Editing an antibody Fv against a Chloroflexota antibiotic biosynthesis monooxygenase

The target is an antibiotic biosynthesis monooxygenase from Chloroflexota, possibly one domain of the full protein: MEVPIVITEVAIFTALPGKDDQLGHAILQGLDIVRQHSECITAHATRCIEQPGRYMVNIVWTSLEAHTVDFRGGPLFPQWRGYIDGLIEGSAEIFHYQPF

The starting binder is an antibody Fv with these heavy and light variable domains: VH: DVQLQESGPSLVKPSQTLSLTCSVTGDSIEDDHYSWIRKFPGNRLEYMGYVAPEGRTNYNPSLKSRISITRDTSKNQYYLDLNSVTTEDTATYYCANVWRGYWGQGTLVTVSA VL: DIVLTQSPATLSVTPGNSVSLSCRASQSVNKNLHWYQQKSHESPRLLIKFANILISGIPSRFSGSGSGTDFTLSINSVETEDFGMYFCQQGKSYPYTFGGGTKLEIK

Folding the sequences together gives this model.
Amino acid sequence: MEVPIVITEVAIFTALPGKDDQLGHAILQGLDIVRQHSECITAHATRCIEQPGRYMVNIVWTSLEAHTVDFRGGPLFPQWRGYIDGLIEGSAEIFHYQPF
Amino acid sequence: DVQLQESGPSLVKPSQTLSLTCSVTGDSIEDDHYSWIRKFPGNRLEYMGYVAPEGRTNYNPSLKSRISITRDTSKNQYYLDLNSVTTEDTATYYCANVWRGYWGQGTLVTVSA
Amino acid sequence: DIVLTQSPATLSVTPGNSVSLSCRASQSVNKNLHWYQQKSHESPRLLIKFANILISGIPSRFSGSGSGTDFTLSINSVETEDFGMYFCQQGKSYPYTFGGGTKLEIK
């Protein structure tokens, strides 16, 4: 049996002016939606100490496709975006990382 | 800002196919889920279905055999086809991004002989 | 399908007074309950998402509360532009469903 390679998504969000706390709460509530996905292994968020309103979200997926195809094309994605919509400056900075 | 606008015929005969177009500006339909909702006389709203960023669709089971949602990403448009309509399909049809709260103006479609 | 029952069907109020609109779900929707306003000849306007999150640009006199099966939309000091229909909508279980609406009208 092959050992599965998990993929870590790192997403950086910057709050709109005046939305620092709202974004933090929305991220935590929205991660409860993300965790419902069967291919989501873990999900959590941390707040940048140096820059208030900057948040890092770490989500471990069973594969890249689990995030970029299955989650994004499924019913949970728009709900996750629904928590964040209107609170972030620009778009999230998202990269995927694999073990090395 | 995201804007949605429905277009299509206002009168369709029974047994025919109801076909509508939603034109989207301010967002790419490849970046989010987009939906069709209808409002019957008497103010009952029904969620009809959606198309996902990669083109996957999901339909209300009550309409599954009759509904088709398609899109043309080069025009940033998506479409509703509802087959074999009856007078019970008379409604105002909306295209929407429900989760972000963007709705079109709505278009009344009457199904009548 | 999850049935959403809104009450009352019609609510008459004098501008300046406060009101509460009820939405009850046939099974738990957690916080996945959203509120819309629809005025005559207009499209629905999202007011509250996820039970209690006010949409940007919506006046602060609107608020939402509840979780599970019982939800309330509150309007503090109703203004003349607030009259119209109000719908709740659940997004917990597909197909998503809407309540039958409450008509808010001038007393």
């Amino acid at each position: 049996m092959e050992v599965p390679i998990v993929i870590t998504e790192v997403a950086i969000f910057t709050a709109l002016p005046g939305k620092d706390d709202q974004l933090g709460h929305a991220i935590l509530q929205g991660l409860d939606i993300v965790r419902q996905h069967s291919e989501c292994i873990t999900a959590h968020a941390t707040r940048c100490i140096e820059q208030p309103g900057r948040y890092m979200v770490n989500i471990v997926w069973t594969s890249l496709e689990a995030h970029t195809v299955d989650f994004r094309g499924g019913p949970l994605f728009p709900q996750w975006r629904g928590y964040i919509d209107g609170l972030i400056e620009g778009s999230a900075e998202i990269f995927h990382y694999q073990p090395f | 800002d995201v804007q949605l606008q429905e277009s299509g015929p206002s009168l369709v005969k029974p047994s025919q196919t109801l076909s509508l177009t939603c034109s989207v500006t301010g967002d790419s339909i490849e970046d989010d889920h987009y939906s069709w909702i209808r409002k019957f006389p008497g103010n009952r709203l029904e969620y009809m279905g959606y198309v996902a960023p990669e083109g996957r669709t999901n339909y209300n089971p009550s309409l599954k055999s009759r509904i088709s949602i398609t899109r043309d990403t080069s025009k940033n448009q998506y479409y509703l086809d509802l087959n074999s309509v009856t007078t019970e399909d008379t409604a105002t049809y909306y295209c929407a991004n429900v989760w972000r709260g963007y709705w079109g103006q709505g278009t009344l479609v009457t199904v009548s002989a | 399908d999850i049935v959403l029952t809104q009450s009352p069907a019609t609510l008459s109020v004098t501008p300046g007074n406060s009101v509460s609109l009820s939405c009850r779900a046939s099974q738990s929707v957690n916080k996945n309950l959203h509120w819309y306003q629809q005025k005559s000849h207009e499209s629905p306007r999202l007011l509250i998402k996820f039970a209690n999150i006010l949409i940007s640009g919506i006046p602060s006199r609107f608020s939402g509360s509840g979780s599970g099966t019982d939800f309330t939309l509150s309007i503090n000091s109703v203004e003349t532009e607030d009259f119209g229909m109000y719908f709740c909508q659940q997004g917990k279980s597909y197909p998503y469903t809407f309540g039958g609406g409450t008509k808010l009208e001038i007393k």

The site is largely helical. Thr68, Val69, Arg72 and Gly73 lead through a short loop at Gly74 and Pro75 into a helix bearing Phe77, Pro78, Gln79, Arg81, Gly82 and Tyr83, with Asp85 in the loop beyond. At the start, the heavy chain covers the stretch from Val69 to Arg81 and reaches Asp85, while the light chain lies over Gln79, Gly82 and Tyr83.

Binder residues are labelled heavy or light and numbered sequentially along each chain; unlabelled residues are the target's. Each round edits the incumbent, the best design so far, and is compared with it. All structures and binding changes are computed, not measured, and reflect how a structure prediction model rates each variant's interface.

1. The first round combines heavy Arg100Thr + light Tyr96Phe. Heavy Arg100, in CDR-H3, lies against Asp85 and forms a salt bridge with it, though it also sits near the like charge of Arg81. Light Tyr96, in CDR-L3, only grazes Pro75 and Gln79. The pair is predicted to diminish binding greatly, and the starting design remains the incumbent. The variant has no reliable placement on the target, so its contacts cannot be read. Loss of the salt bridge is the likelier cause, since threonine is short and neutral, but the edits are not tested separately.

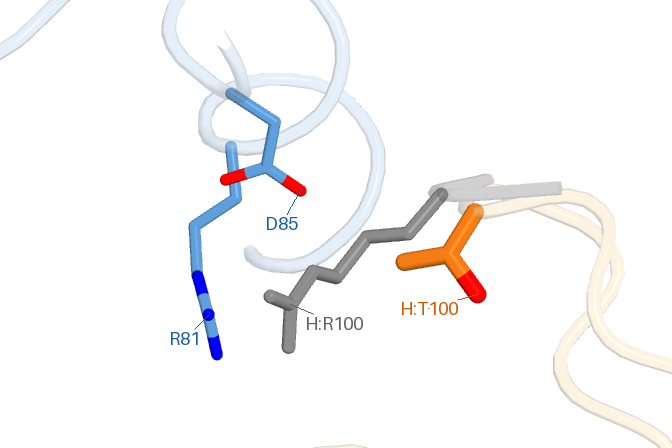
Heavy Arg100Thr is shown with target Arg81 and Asp85, with the old side chain in gray, the new one in orange and target residues in blue, as in all the close-ups. Each close-up shows one of several predicted models, with close polar atoms joined by dashes; the text counts only contacts that most of the models share.

2. Heavy Pro53Asp replaces a CDR-H2 proline that rests against Arg72. A steep fall in binding is predicted, and the edit is dropped. No dependable complex emerges, even though aspartate might seem a natural partner for arginine. The proline may hold the loop in shape as well as supplying a nonpolar surface, and another acid could be unwelcome where heavy Asp31 already pairs with Arg72.

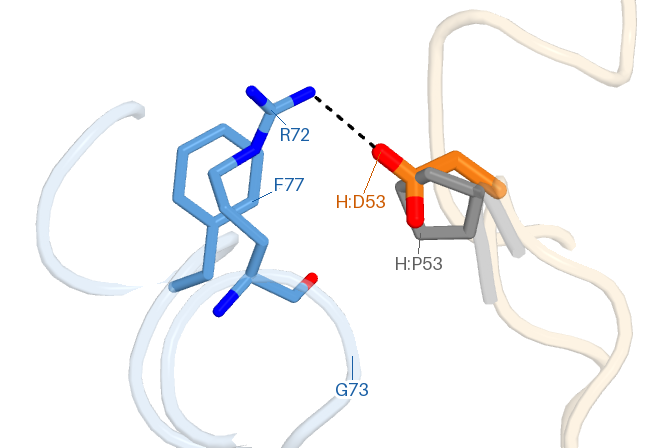
Heavy Pro53Asp is shown with target Arg72, Gly73 and Phe77.

3. Heavy Tyr50Asp + Ala52Asn alters CDR-H2 again. Heavy Tyr50 skims Gly73, Gly74 and Pro75, while heavy Ala52 sits against Gly73. Together the edits are predicted to boost binding, and both enter the incumbent. Heavy Asp50 makes no lasting contact with the target. Heavy Asn52 stays against Gly73 and adds a hydrogen bond to its backbone, while heavy Arg56 loses its packing there. Glycine leaves the main chain accessible to a small polar group, which could explain the gain, but removing the bulky tyrosine may matter as much.

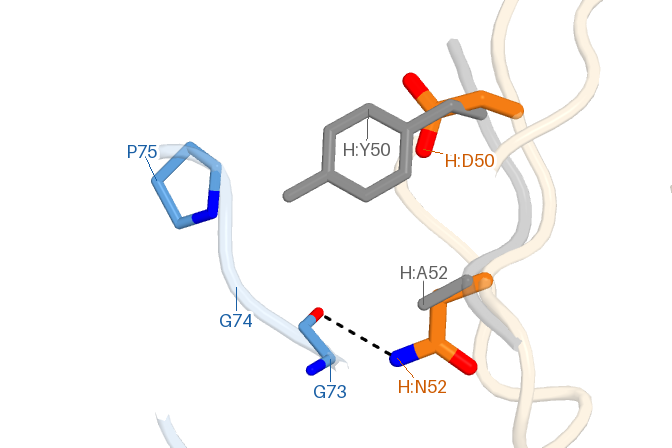
Heavy Tyr50Asp + Ala52Asn is shown with target Gly73, Gly74 and Pro75.

4. Heavy Asp31Lys + Arg56Asp reverses a charge in each of CDR-H1 and CDR-H2. Heavy Asp31 forms a salt bridge with Arg72 and uses its backbone to hydrogen-bond to Arg81; heavy Arg56 now only brushes Val69 and Gly73. The combination is predicted to diminish binding sharply and is set aside. The model cannot place this variant with confidence. A lysine facing Arg72 and Arg81 would turn attraction into repulsion, which makes it the main suspect, although the other edit may contribute.

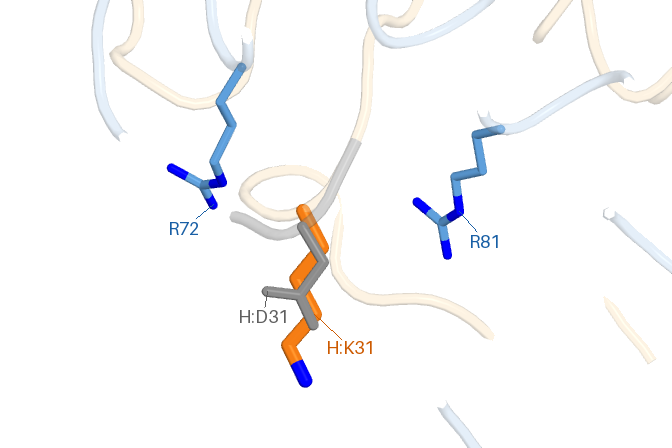
Heavy Asp31Lys is shown with target Arg72 and Arg81.

5. Heavy Trp99Phe changes the CDR-H3 residue that lies on Pro78 and Gln79. This edit is predicted to boost binding greatly, and the variant becomes the incumbent. The phenylalanine covers the same residues, and heavy Tyr102 gains a hydrogen bond to Asp85. The smaller ring probably preserves the useful packing while letting the loop settle more comfortably against the helix.

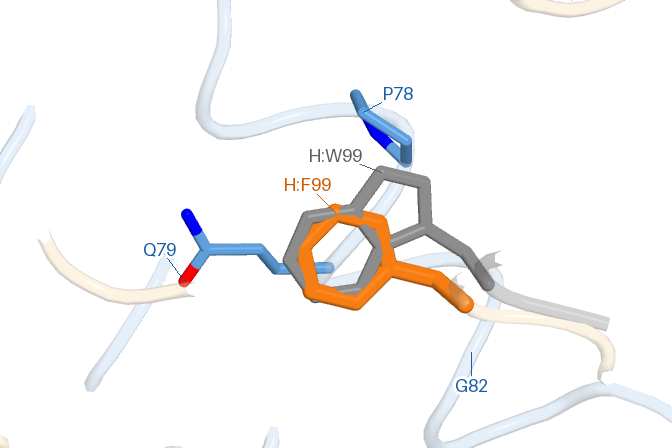
Heavy Trp99Phe is shown with target Pro78, Gln79 and Gly82.

6. Heavy Glu54His + Phe99His introduces histidine in CDR-H2 and CDR-H3. Heavy Glu54 has a salt bridge with Arg72, and heavy Phe99 contacts Pro78 and Gln79. The prediction is a boost in binding, so both edits are carried forward. Heavy His54 trades the salt bridge for packing on Val69 and hydrogen bonds to the backbone of Thr68 and Val69, while heavy His99 rests on Pro78. Elsewhere, heavy His33 exchanges its contacts with Gly74 for one with Phe77, and light Lys49 bonds to the Asp85 backbone. An imidazole can both pack and donate a hydrogen bond, which plausibly suits the end of this helix, but neither edit can be credited alone.

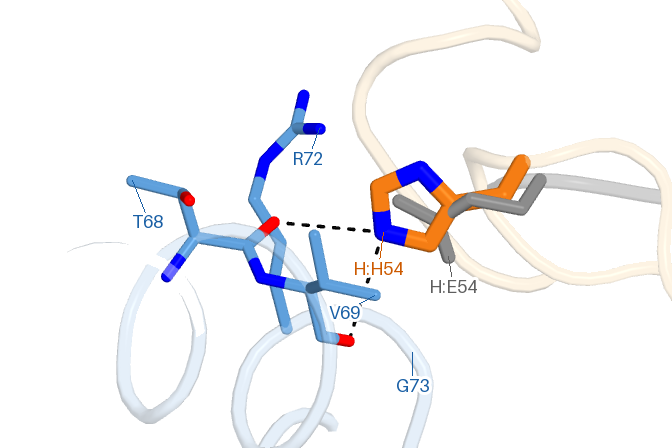
Heavy Glu54His is shown with target Thr68, Val69, Arg72 and Gly73.

7. Light Ile53Tyr puts an aromatic ring in CDR-L2, where the isoleucine leans on Tyr83. Predicted binding drops by a wide margin, and the incumbent stands. The tyrosine still lies against Tyr83, so the contacts do not explain the loss. A long, rigid ring with a polar tip may simply fit less well than a compact aliphatic group.

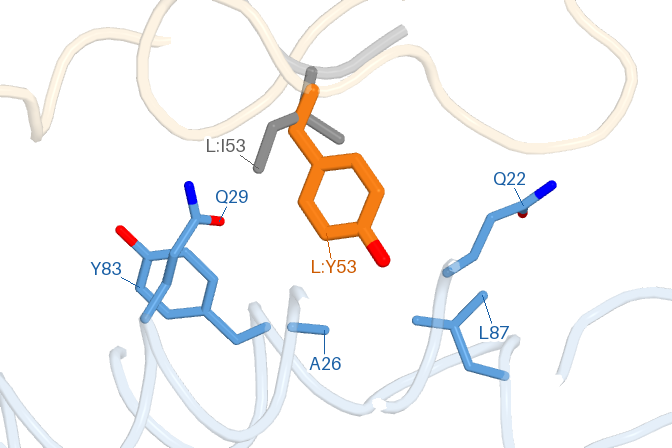
Light Ile53Tyr is shown with target Gln22, Ala26, Gln29, Tyr83 and Leu87.

8. Light Lys49Ser shortens a framework residue that hydrogen-bonds to the backbone of Gly82 and Asp85. The edit is predicted to diminish binding severely and is not kept. No trustworthy binding mode is found. Serine probably cannot reach those backbone groups, and it lacks the positive charge that would complement the carbonyls exposed at the end of a helix.

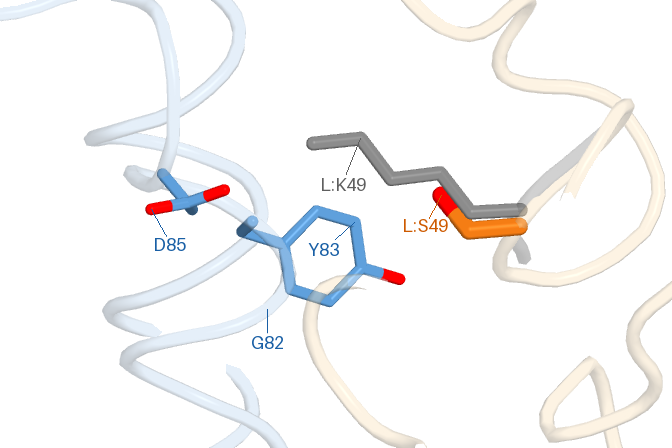
Light Lys49Ser, with the variant laid onto the earlier design's pose, is shown with target Gly82, Tyr83 and Asp85.

9. Heavy His33Ile edits a CDR-H1 residue at the centre of the site, where the histidine hydrogen-bonds to the Arg72 backbone and nestles against Gly73, Phe77 and Pro78. A large loss of binding is predicted, leaving the incumbent in place. The position of the Fv on the target becomes uncertain. Isoleucine cannot make the side-chain hydrogen bond, and its branched shape is probably a poor substitute for a flat ring in this turn.

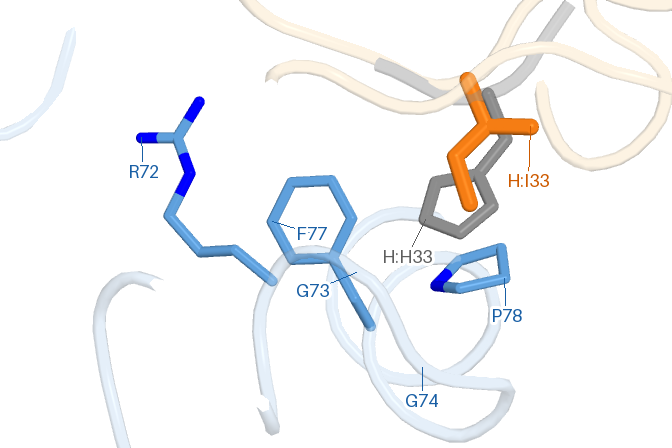
Heavy His33Ile is shown with target Arg72, Gly73, Gly74, Phe77 and Pro78.

10. Heavy His99Ile returns to the CDR-H3 position that rests on Pro78. The edit is predicted to leave binding essentially unchanged, so the incumbent keeps its histidine. The isoleucine also sits on Pro78. Light Gly91 gains a backbone hydrogen bond to Gln79, light Tyr94 meets Pro75, and heavy His33 shifts from Phe77 to Gly74, while light Lys49 loses its bond to the Asp85 backbone. The position appears to need moderate bulk against the proline, with no strict requirement for a ring or a polar group.

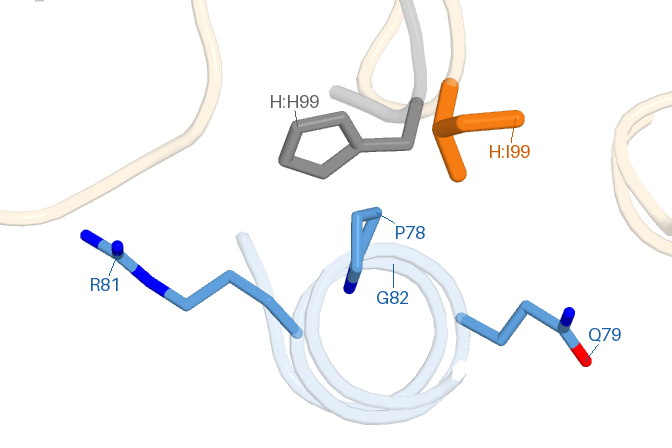
Heavy His99Ile is shown with target Pro78, Gln79, Arg81 and Gly82.

11. Light Asn32Ile replaces a CDR-L1 residue that hydrogen-bonds to Gln79. It is predicted to boost binding and joins the incumbent. The isoleucine now packs against Gln79. Heavy Asp27 gains a salt bridge with Arg81, and heavy His33 recovers its packing and backbone hydrogen bond at Gly74 while leaving Phe77; light Lys49 gives up its bond to the Asp85 backbone. A hydrogen bond that competes with water may be worth less than nonpolar contact with the glutamine's carbon chain, though the wider adjustment could also account for the gain.

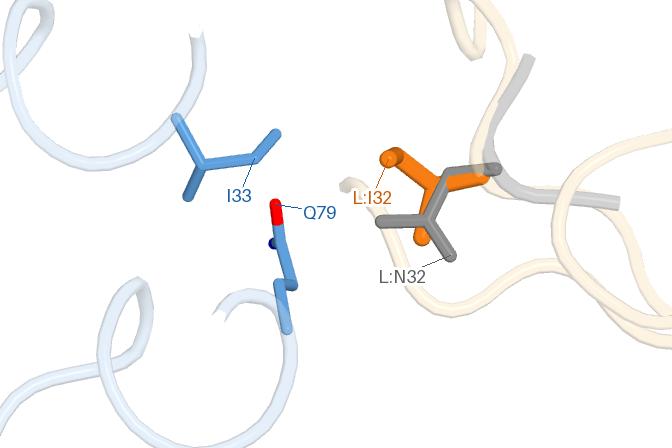
Light Asn32Ile is shown with target Ile33 and Gln79.

12. Light Lys49Gln places a fairly long, neutral side chain where the lysine hydrogen-bonds to the Gly82 backbone. The model predicts much diminished binding, and the lysine stays. Glutamine makes a hydrogen bond to the same backbone, so that contact alone is not enough. Taken with the serine in round 8, the result suggests that lysine's positive charge, and perhaps its full reach, matters near the helix end and the acidic Asp85.

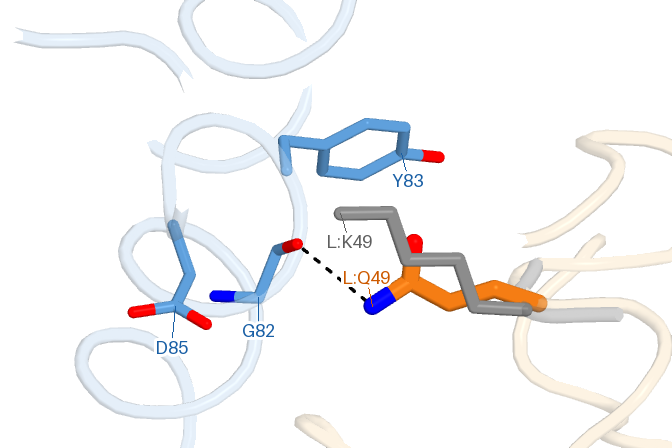
Light Lys49Gln is shown with target Gly82, Tyr83 and Asp85.

13. Heavy His99Glu + light Phe50Tyr edits both chains where they meet the same helix. In the incumbent, heavy His99 contacts Pro78 and Gln79, and light Phe50, in CDR-L2, spreads over Gln79, Gly82 and Tyr83. These edits are predicted to diminish binding greatly, and neither is adopted. The variant yields no convincing docked structure. Burying a carboxylate against Pro78 could be costly, as could crowding in a hydroxyl near Gly82, and this round cannot separate the two effects.

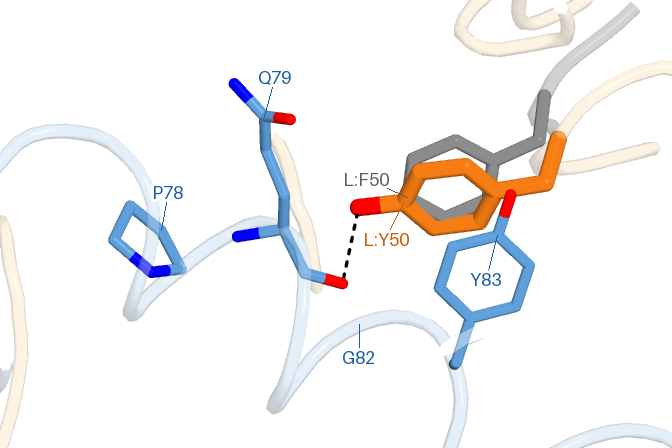
Light Phe50Tyr is shown with target Pro78, Gln79, Gly82 and Tyr83.

14. Light Phe50Tyr is now made alone, adding a hydroxyl to the ring that covers Gln79, Gly82 and Tyr83. It is predicted to diminish binding, though less drastically than the pair, and the phenylalanine is retained. The tyrosine stays on Gly82 and Tyr83 but swaps packing on Gln79 for a hydrogen bond to its backbone. That bond seemingly fails to repay the lost packing or the burial of a polar group. The comparison also suggests that heavy His99Glu adds its own penalty in round 13.

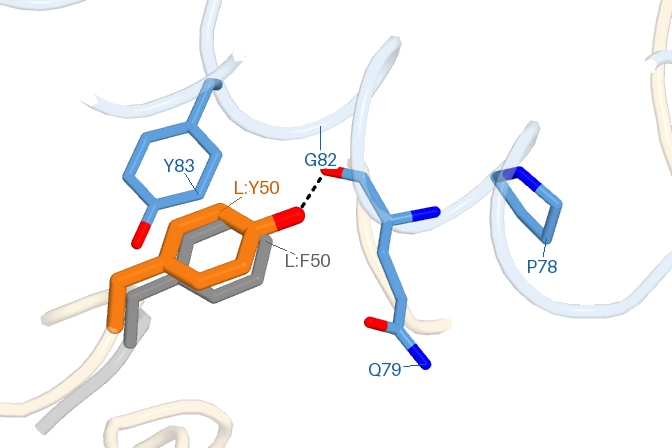
Light Phe50Tyr is shown with target Pro78, Gln79, Gly82 and Tyr83.

15. Heavy Asn52Thr changes the CDR-H2 residue that lies against Gly73 and hydrogen-bonds to its backbone. Predicted binding holds about level, and the incumbent is unchanged. Threonine keeps the packing without the hydrogen bond. Heavy His33 also loses its bond to the Gly74 backbone, and heavy His54 its bond to the Val69 backbone. These bonds thus appear dispensable, and a close fit against Gly73 may matter more than the asparagine's amide.

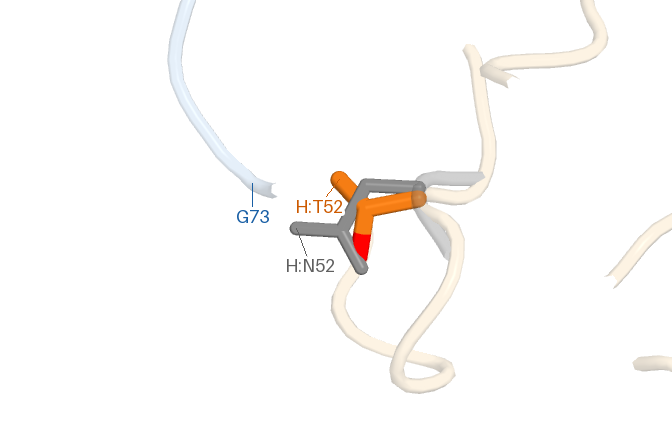
Heavy Asn52Thr is shown with target Gly73.

The best design overall is the incumbent from round 11, which differs from the start by heavy Tyr50Asp + Ala52Asn + Glu54His + Trp99His and light Asn32Ile. Its interface is modelled with confidence, and it is predicted to bind far better than the starting Fv.

Its sequences are: VH: DVQLQESGPSLVKPSQTLSLTCSVTGDSIEDDHYSWIRKFPGNRLEYMGDVNPHGRTNYNPSLKSRISITRDTSKNQYYLDLNSVTTEDTATYYCANVHRGYWGQGTLVTVSA VL: DIVLTQSPATLSVTPGNSVSLSCRASQSVNKILHWYQQKSHESPRLLIKFANILISGIPSRFSGSGSGTDFTLSINSVETEDFGMYFCQQGKSYPYTFGGGTKLEIK

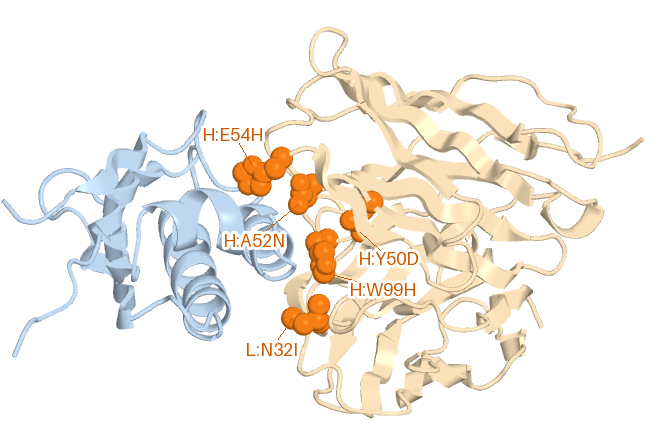
The whole final complex is shown with the target in pale blue, the binder in pale orange and the side chains that differ from the start as orange spheres.

Against this target, the predictions favor a binder that complements the charged residues and fits closely over the glycines and Pro78. Acidic heavy Asp27, Asp31 and Asp32 face Arg72 and Arg81. Heavy Arg100 and Tyr102 engage Asp85, and a long, positive side chain at light 49 meets the Gly82 backbone. Around the turn, the favored residues are histidine at heavy 33, proline at heavy 53 and a small residue such as asparagine or threonine at heavy 52. Histidine at heavy 54 contacts Thr68 and Val69, though its benefit is not isolated. Over Pro78, heavy 99 is best filled by an uncharged side chain smaller than tryptophan, with phenylalanine, histidine and isoleucine all serving. Along Gln79, Gly82 and Tyr83, the predictions favor nonpolar packing from light Ile32, Phe50 and Ile53.

They disfavor tyrosine at light 50 or 53, serine or glutamine at light 49, isoleucine at heavy 33 and aspartate at heavy 53. Lysine at heavy 31, glutamate at heavy 99 and loss of heavy Arg100 also look risky, although each is seen only alongside another edit. Neither an added hydrogen bond nor an apparent charge match guarantees a predicted gain, and both are best weighed against the packing they displace.